# A helical minibinder on GrpE

The target was GrpE from Gammaproteobacteria, the nucleotide exchange factor of the chaperone DnaK. The site was a largely hydrophobic face formed by its helices and a connecting loop, and the binder, 66 residues long, laid two helices across it. All structures and binding effects described here were computed, not observed.

Target sequence: MADEQTMDTQNQDANQAADASGEDLVARVQVLEEQLAAANDQALRVAADLQNVRRRAEQDVEKAHKFALEKFAGDLLPVIDSLERGLELSSPDDESIRPMREGIELTLKMFQDTLKRYQLEAIDPHGEPFNAEHHQAMAMQESADVEPNSVLKVFQKGYQLNGRLLRPAMVVVSKAPAPAPVSPSIDEQA

Starting binder: DDYDFDRDEFFRDLADALEGLIREAKEFELEIERSMAADDDGEGVAAFFRDIREQLRRLLRRLRAR

Predicted structure:
């Protein structure tokens, strides 16, 4: 009992030390494997987050491009309106402005071709039925020459971009002429 | 007359508007080019701003030459 330092005790300590060393290595490997799995999981999460951020950034860029087109179109359309009005108010026979009128006409054609190529299309509904989704009636006028509720005149063209309305066409809409005054002799029969 | 159409004022106002649109188109073109690396949609939109700006410049040059 007092001599615990016998050779048998040292052999037991050596065997316990070897077993503890083996178990300690297994425990260390298991901790490292768990740490590696956690690091891999974190790497996968970060990669997934990066792809989500990239996808969202691409969508935001697409939205910014559409905004730029819509904003610029909104600023361009009043200039187109002014050019069209200038042609309406000027005489084709005025020699002093004829070269400028021809330049404005060419420019409007080029604008219209370019805008159409980029899906910005005019709404110019002269002679068509009134459509409240694309037209705004500024006035109504009696006409016997056309069906009631038809567009008689377009004051300002509407425009849409990729099918989305940017502004309605401003129009004059027809209504039926007032009936002729009724003769008293007609009132006899019901 | 009922129509006091001042040609000089009209052309002056138009030239000012064209200059503003030319600047705006250039600013949008640059913004789109900075926001893209190789996106075909962005190149098409940048091309729109280049095309329209050149058309606006042509008209402005005609106004100034009259």
């Amino acid at each position: 009992m007092a001599d615990e330092q016998t050779m048998d005790t040292q052999n037991q300590d050596a065997n316990q030390a070897a077993d503890a060393s083996g178990e300690d290595l297994v425990a260390r490997v298991q901790v490292l494997e768990e740490q590696l799995a956690a690091a891999n999981d974190q790497a996968l999460r970060v990669a997934a987050d990066l792809q989500n951020v990239r996808r969202r950034a691409e969508q935001d860029v697409e939205k910014a491009h559409k905004f730029a087109l819509e904003k610029f179109a909104g600023d361009l359309l009043p200039v187109i309106d002014s050019l069209e009005r200038g042609l309406e108010l000027s005489s084709p026979d005025d020699e002093s402005i004829r070269p400028m009128r021809e330049g404005i006409e060419l420019t409007l054609k080029m604008f219209q071709d370019t805008l159409k190529r980029y899906q910005l299309e005019a709404i110019d509904p002269h002679g068509e039925p009134f459509n409240a989704e694309h037209h705004q009636a500024m006035a109504m006028q009696e006409s016997a020459d056309v069906e009631p509720n038809s567009v008689l005149k377009v004051f300002q063209k509407g425009y849409q971009l990729n099918g989305r309305l940017l502004r309605p066409a401003m129009v004059v809409v027809s209504k039926a002429p007032a009936p002729a005054p009724v003769s008293p002799s007609i009132d006899e029969q019901a | 007359d009922d129509y006091d159409f001042d040609r000089d004022e009209f052309f002056r106002d138009l030239a000012d508007a064209l200059e503003g649109l030319i600047r705006e188109a250039k600013e949008f073109e640059l913004e789109i080019e900075r926001s893209m690396a190789a996106d075909d949609d962005g190149e098409g939109v940048a091309a729109f701003f280049r095309d329209i700006r050149e058309q606006l410049r042509r008209l402005l040059r005609r106004l100034r030459a009259r």

Each design was compared with the template, the best binder so far. Changed residues always belong to the binder, and the residues they touch to GrpE.

## The hydrophobic face from F72 to L83

The first design combined F49→N and L59→M. F49 had rested on A68, L69 and F72, and L59 on L83 and T107. The pair sharply lowered predicted affinity, and no reliable pose emerged. A polar amide was probably a poor substitute for a ring on that greasy patch, though the methionine may have contributed.

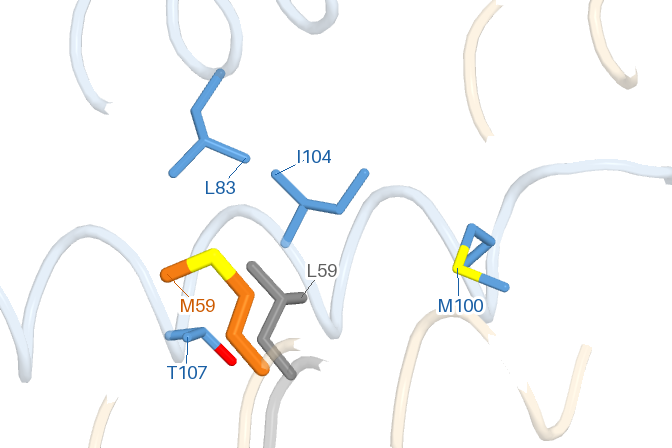
L59→M near GrpE L83, M100, I104 and T107, with the old side chain gray, the new one orange and target residues blue. These views use one predicted model apiece and draw its polar contacts as dashes; some don't hold up in repeat predictions, and the text doesn't count them.

Next came L14→M and L56→V, at leucines touching L83 and F111 respectively. This binder was predicted to stick far worse than the template and could not be placed with confidence. Both changes preserved hydrophobicity, which suggested that shape mattered too.

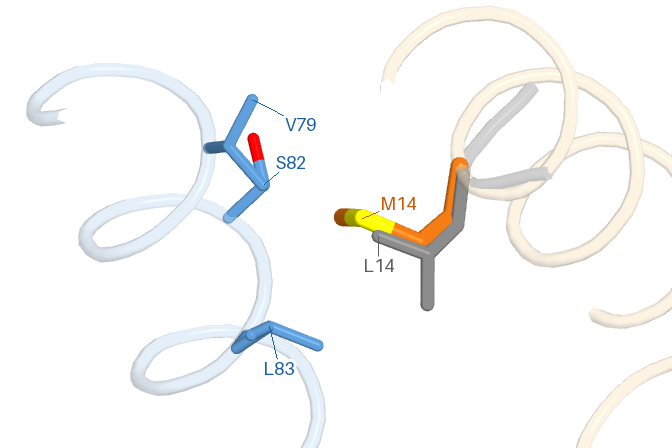
L14→M beside GrpE V79, S82 and L83.

L21→E replaced a leucine lying across F72, D75, L76 and V79, while F28→W enlarged a ring on A68, K71 and F72. The computed verdict was destabilizing for binding. W28 additionally reached F67, but E21 lost F72, and the salt bridge from binder E24 to K71 disappeared. A carboxylate among hydrophobic residues and next to D75 was a likely liability.

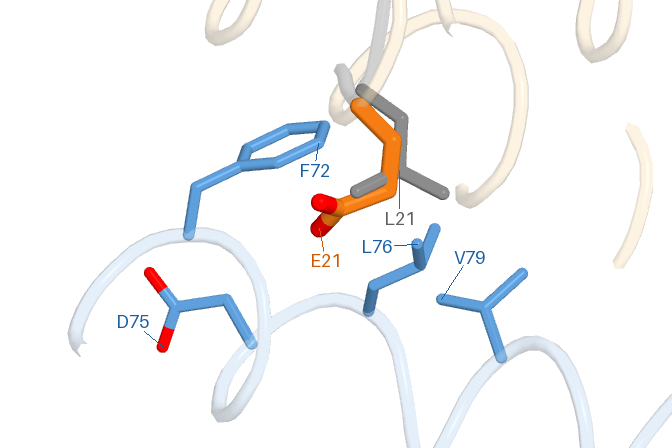
L21→E against GrpE F72, D75, L76 and V79.

The following design carried R7→D, L14→I, F48→Y and R62→Q. R7 had paired with D94 and touched S96 and I97, L14 had met L83, F48 had sat among L69, F72, T114, L115 and Y118, and R62 had lain on G103. Binding was expected to decrease. The binder adopted another pose, with D7 at H65, I14 at F72, Y48 at S82 and G86, and Q62 grazing D75. Reversing the charge opposite D94 may have helped dislodge it.

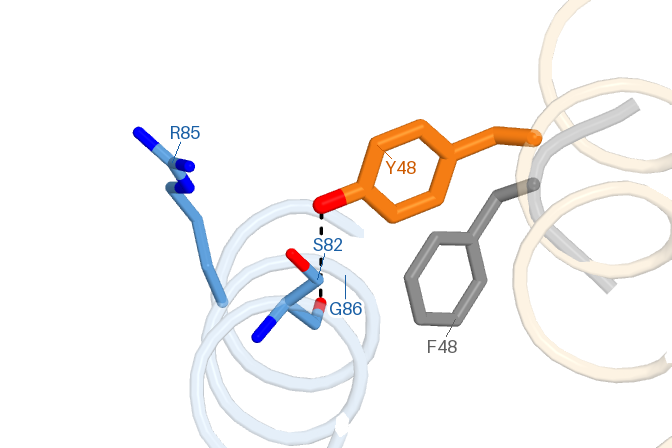
F48→Y near GrpE S82, R85 and G86, with the old binder laid onto the new pose.

## The middle of the interface and its edges

L14→A shortened the side chain on L83, and Q55→L replaced a glutamine that lay on M110 and F111 and hydrogen-bonded to T114. Together they made for a better predicted binder, which became the template. L55 packed against the same residues, plausibly suiting their nonpolar surfaces better than an amide. A14 only brushed L83, while binder F10 gained L83, F5 gained G86 and L59 gained I104. The smaller residue may have let the helices settle, but neither change was tested alone.

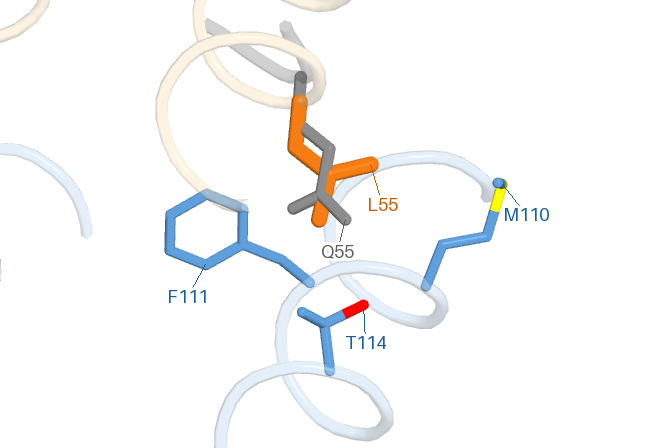
Q55→L against GrpE M110, F111 and T114.

On this template came D2→L, L21→D, L55→F and R62→K. D2 had no lasting contact, L21 and L55 occupied the patches just described, and R62 now hydrogen-bonded to T107 and the G103 backbone. Modelled affinity fell. D21 barely reached its neighbors, K62 lost the hydrogen bonds, and F55 found no new partners. An acid at 21, close to D75, was again a reasonable suspect.

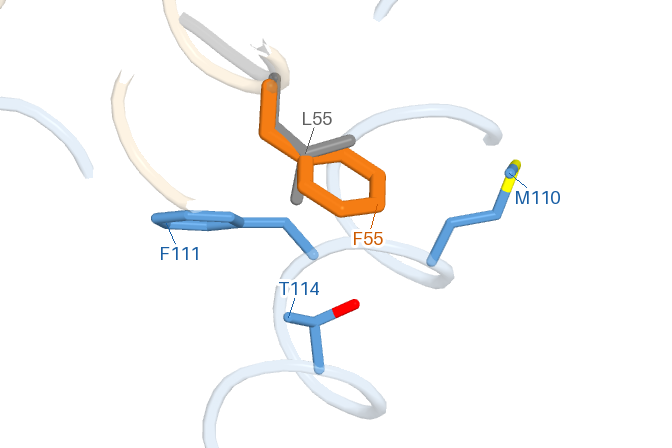
L55→F against GrpE M110, F111 and T114.

Another design joined L21→N, E24→D, L59→E and L63→M. Besides L21's patch, these involved E24's bridge to K71, L59's seat among L83, I104, T107 and L108, and L63's contact with I104. It was predicted to hold on far worse than the template, without a dependable pose. Burying polar groups at both 21 and 59 was probably costly.

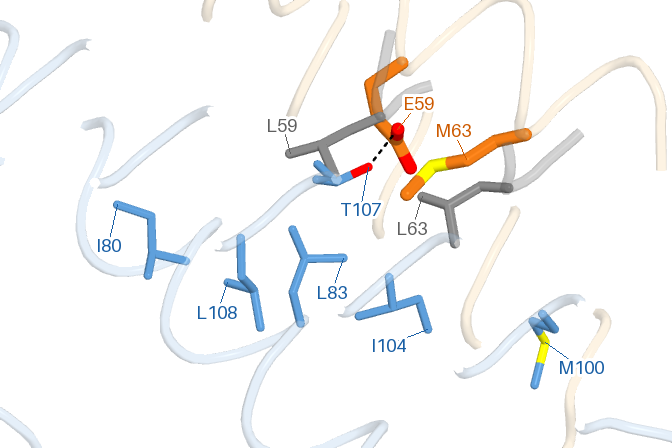
L59→E and L63→M near GrpE I80, L83, M100, I104, T107 and L108.

L18→M, E24→D, F28→I and R66→S were then combined. L18 had grazed V79 and R66 had grazed M100, while E24 and F28 flanked K71 and F72. The computed verdict was roughly neutral, so the template stayed. D24 lost the salt bridge and I28 kept only F72, but M18 packed on V79 and L83. Either the bridge was worth little or the added packing offset its loss.

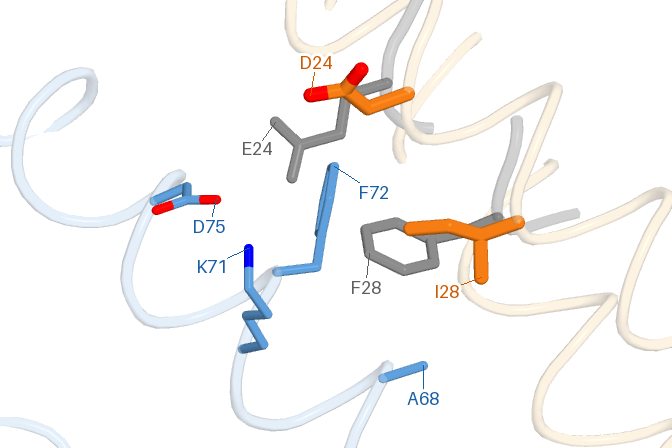
F28→I and E24→D beside GrpE A68, K71, F72 and D75.

The next changes were D2→S, F10→P, L21→G and I52→V. D2 was free of the target, F10 lay on S82, L83 and G86, L21 spanned F72 to V79, and I52 touched F72 and F111. Binding was expected to stay about level, and none was retained. G21 gave up nearly all contact, P10 shifted toward L89 and S90, and V52 kept its partners and added L76. Removing the side chain at 21 thus seemed easier to tolerate than making it polar, perhaps because binder L18 took up V79.

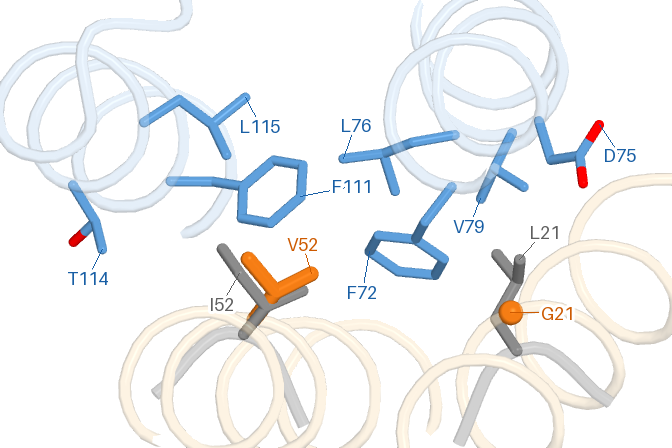
I52→V and L21→G near GrpE F72, D75, L76, V79, F111, T114 and L115.

F10→N removed that same ring, and R58→G removed an arginine resting on T107. These made for an essentially unchanged binder in the prediction and were not kept. N10 met R85, G58 made no steady contact, and binder F11 picked up L83. Neither original side chain appeared essential, possibly because a neighbor could cover L83.

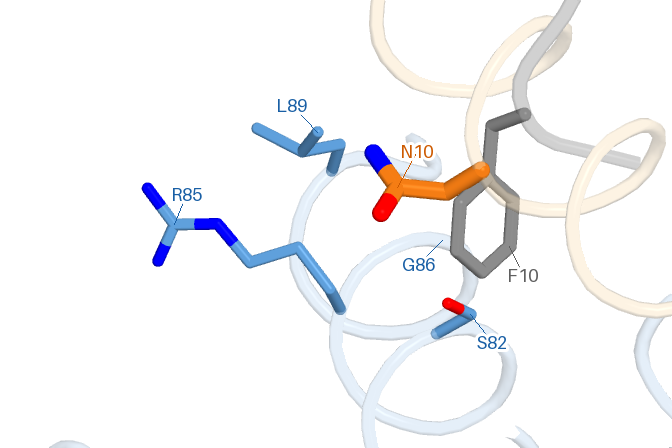
F10→N near GrpE S82, R85, G86 and L89, with the old binder laid onto the new pose.

## Along the binder's second helix

I52→G came with R62→K, affecting the contacts with F72 and F111 and the hydrogen bonds to G103 and T107. Predicted affinity dropped steeply, and the pose became uncertain. Unlike valine, glycine would leave a hole between the target's rings and could weaken the helix. The lysine, already seen in a poorer design, may have added to the damage.

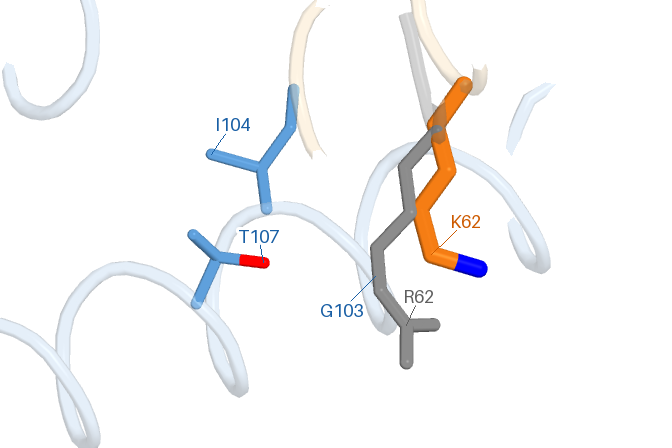
R62→K beside GrpE G103, I104 and T107.

F48→Y, F49→M, L63→R and R66→M followed. The adjacent phenylalanines had shared L69 and F72, L63 had touched I104, and R66 had skimmed M100. This binder was modelled as sticking far worse than the template, with no trustworthy placement. Disturbing both rings while putting a charge against I104 could have loosened both ends of the helix.

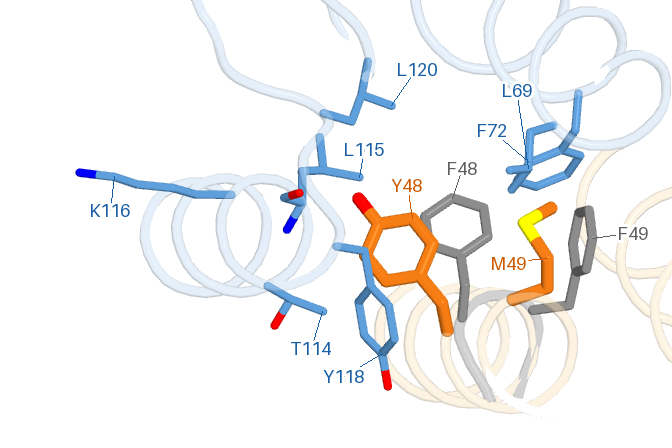
F48→Y and F49→M near GrpE L69, F72, T114, L115, K116, Y118 and L120, with the variant laid onto the earlier design's pose.

Then came R7→N, F28→Y, F48→L and D51→V. R7 had bridged to D94, F28 had covered A68, K71 and F72, F48 had reached from L69 to Y118, and D51 had bonded to R117 and Y118. The predicted verdict was about neutral, leaving the template in place. Both residues' salt bridges vanished, Y28 kept A68 and F72, and L48 kept L69 and Y118. Those charge pairs looked dispensable, and position 48 apparently accepted a smaller nonpolar group.

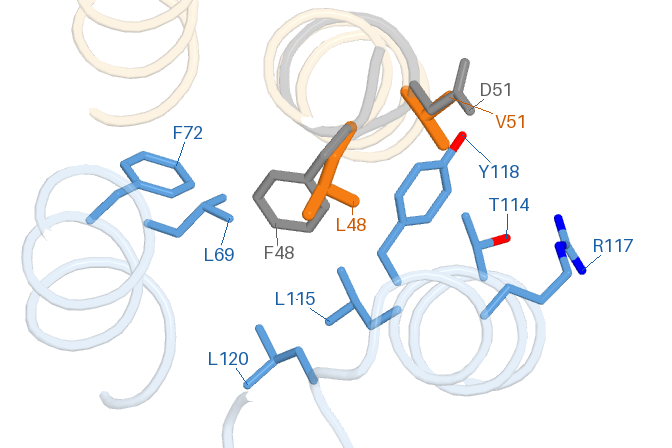
F48→L and D51→V near GrpE L69, F72, T114, L115, R117, Y118 and L120.

A further design held F5→Y, G42→N, A47→N and L63→W. F5 had lain on G86 and L89, G42 near H65, A47 on Y118 and L63 on I104. Binding was expected to decrease greatly, and no convincing pose was found. Tryptophan may have been too bulky at 63, but the contacts could not single out a cause.

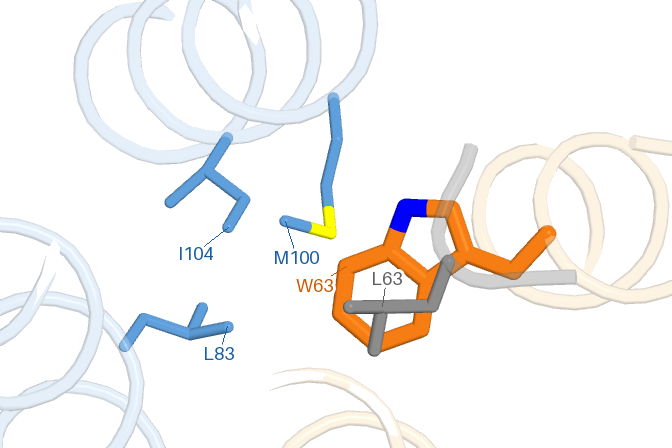
L63→W near GrpE L83, M100 and I104.

L18→F, I32→V, A47→R and F49→Q altered residues that had grazed V79, touched H65, met Y118 and covered the F72 patch, respectively. They made for a far worse predicted binder, again lacking a reliable pose. As in the first design, an amide in place of F49 was a plausible cause, though not an isolated one.

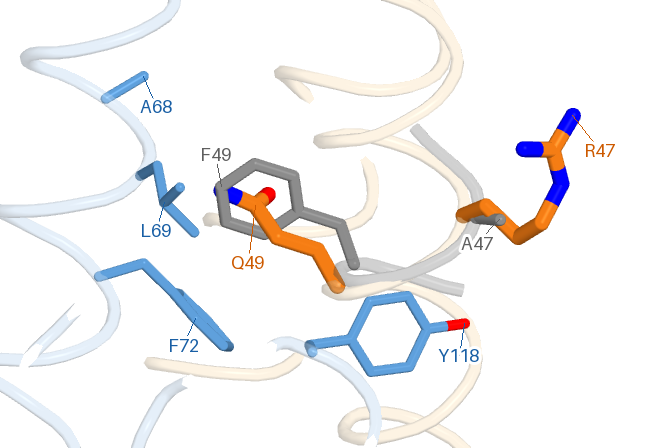
F49→Q and A47→R near GrpE A68, L69, F72 and Y118.

## Around G103 and I104

Y3→E, A17→R, I52→V and R62→W were tried together. Y3 had no steady partner, A17 touched V79, I52 sat on F72 and F111, and R62 hydrogen-bonded to G103 and T107. The set raised predicted affinity and became the template. E3 stayed clear of the target, and R17 and V52 kept the old contacts. W62 traded the hydrogen bonds for packing across P99, M100, G103 and I104. Glycine leaves a flat stretch of helix that suits a broad ring, so W62 was the likeliest contributor, although it was never tested alone.

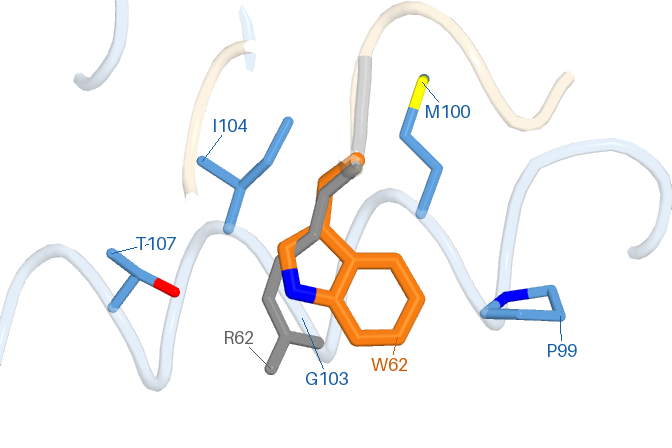
R62→W over GrpE P99, M100, G103, I104 and T107.

Onto that went D2→S, R7→M, F49→Y and L59→F. D2 remained free, R7 held the D94 loop, F49 covered A68, L69 and F72, and L59 nestled among I104, T107, L108 and F111. This binder was predicted to stick worse than the template. M7 moved to M100, Y49 lost A68, and F59 touched only L83 and T107. The ring at 59 may have fitted the leucine's recess poorly.

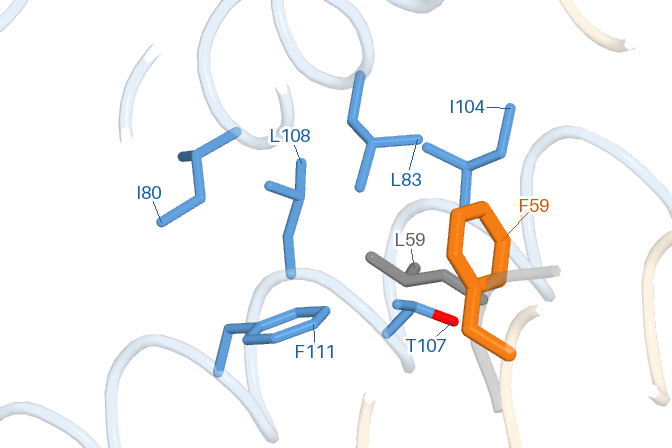
L59→F among GrpE I80, L83, I104, T107, L108 and F111.

## What GrpE wants from a binder

The best design carried L14→A and Q55→L, together with Y3→E, A17→R, I52→V and R62→W. It was predicted to bind far better than the start, with a confidently modelled interface.

Final binder: DDEDFDRDEFFRDAADRLEGLIREAKEFELEIERSMAADDDGEGVAAFFRDVRELLRRLLRWLRAR

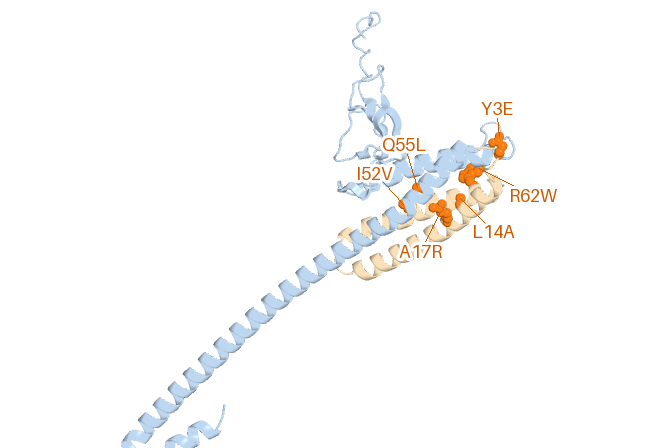
The final complex, with GrpE pale blue, the binder pale orange and side chains that differ from the start as orange spheres.

The predictions favored a continuous nonpolar stripe along the binder's second helix: phenylalanine at 49 against L69 and F72, phenylalanine or leucine at 48, valine or isoleucine at 52, leucines at 55 and 56 on F111, leucines at 59 and 63 near I104, and tryptophan at 62 over G103. On the first helix they favored alanine at 14, facing L83, and no polar side chain at 21. Positions 10, 28 and 58 and the salt bridges at the rim were more forgiving.

They disfavored acids near D75 or D94, polar groups at 49 or 59, glycine at 52 and tyrosine at 48. Every design that replaced F49, L59 or L63 was predicted to bind worse. Because changes always came in groups, these preferences remain inferences from recurring patterns.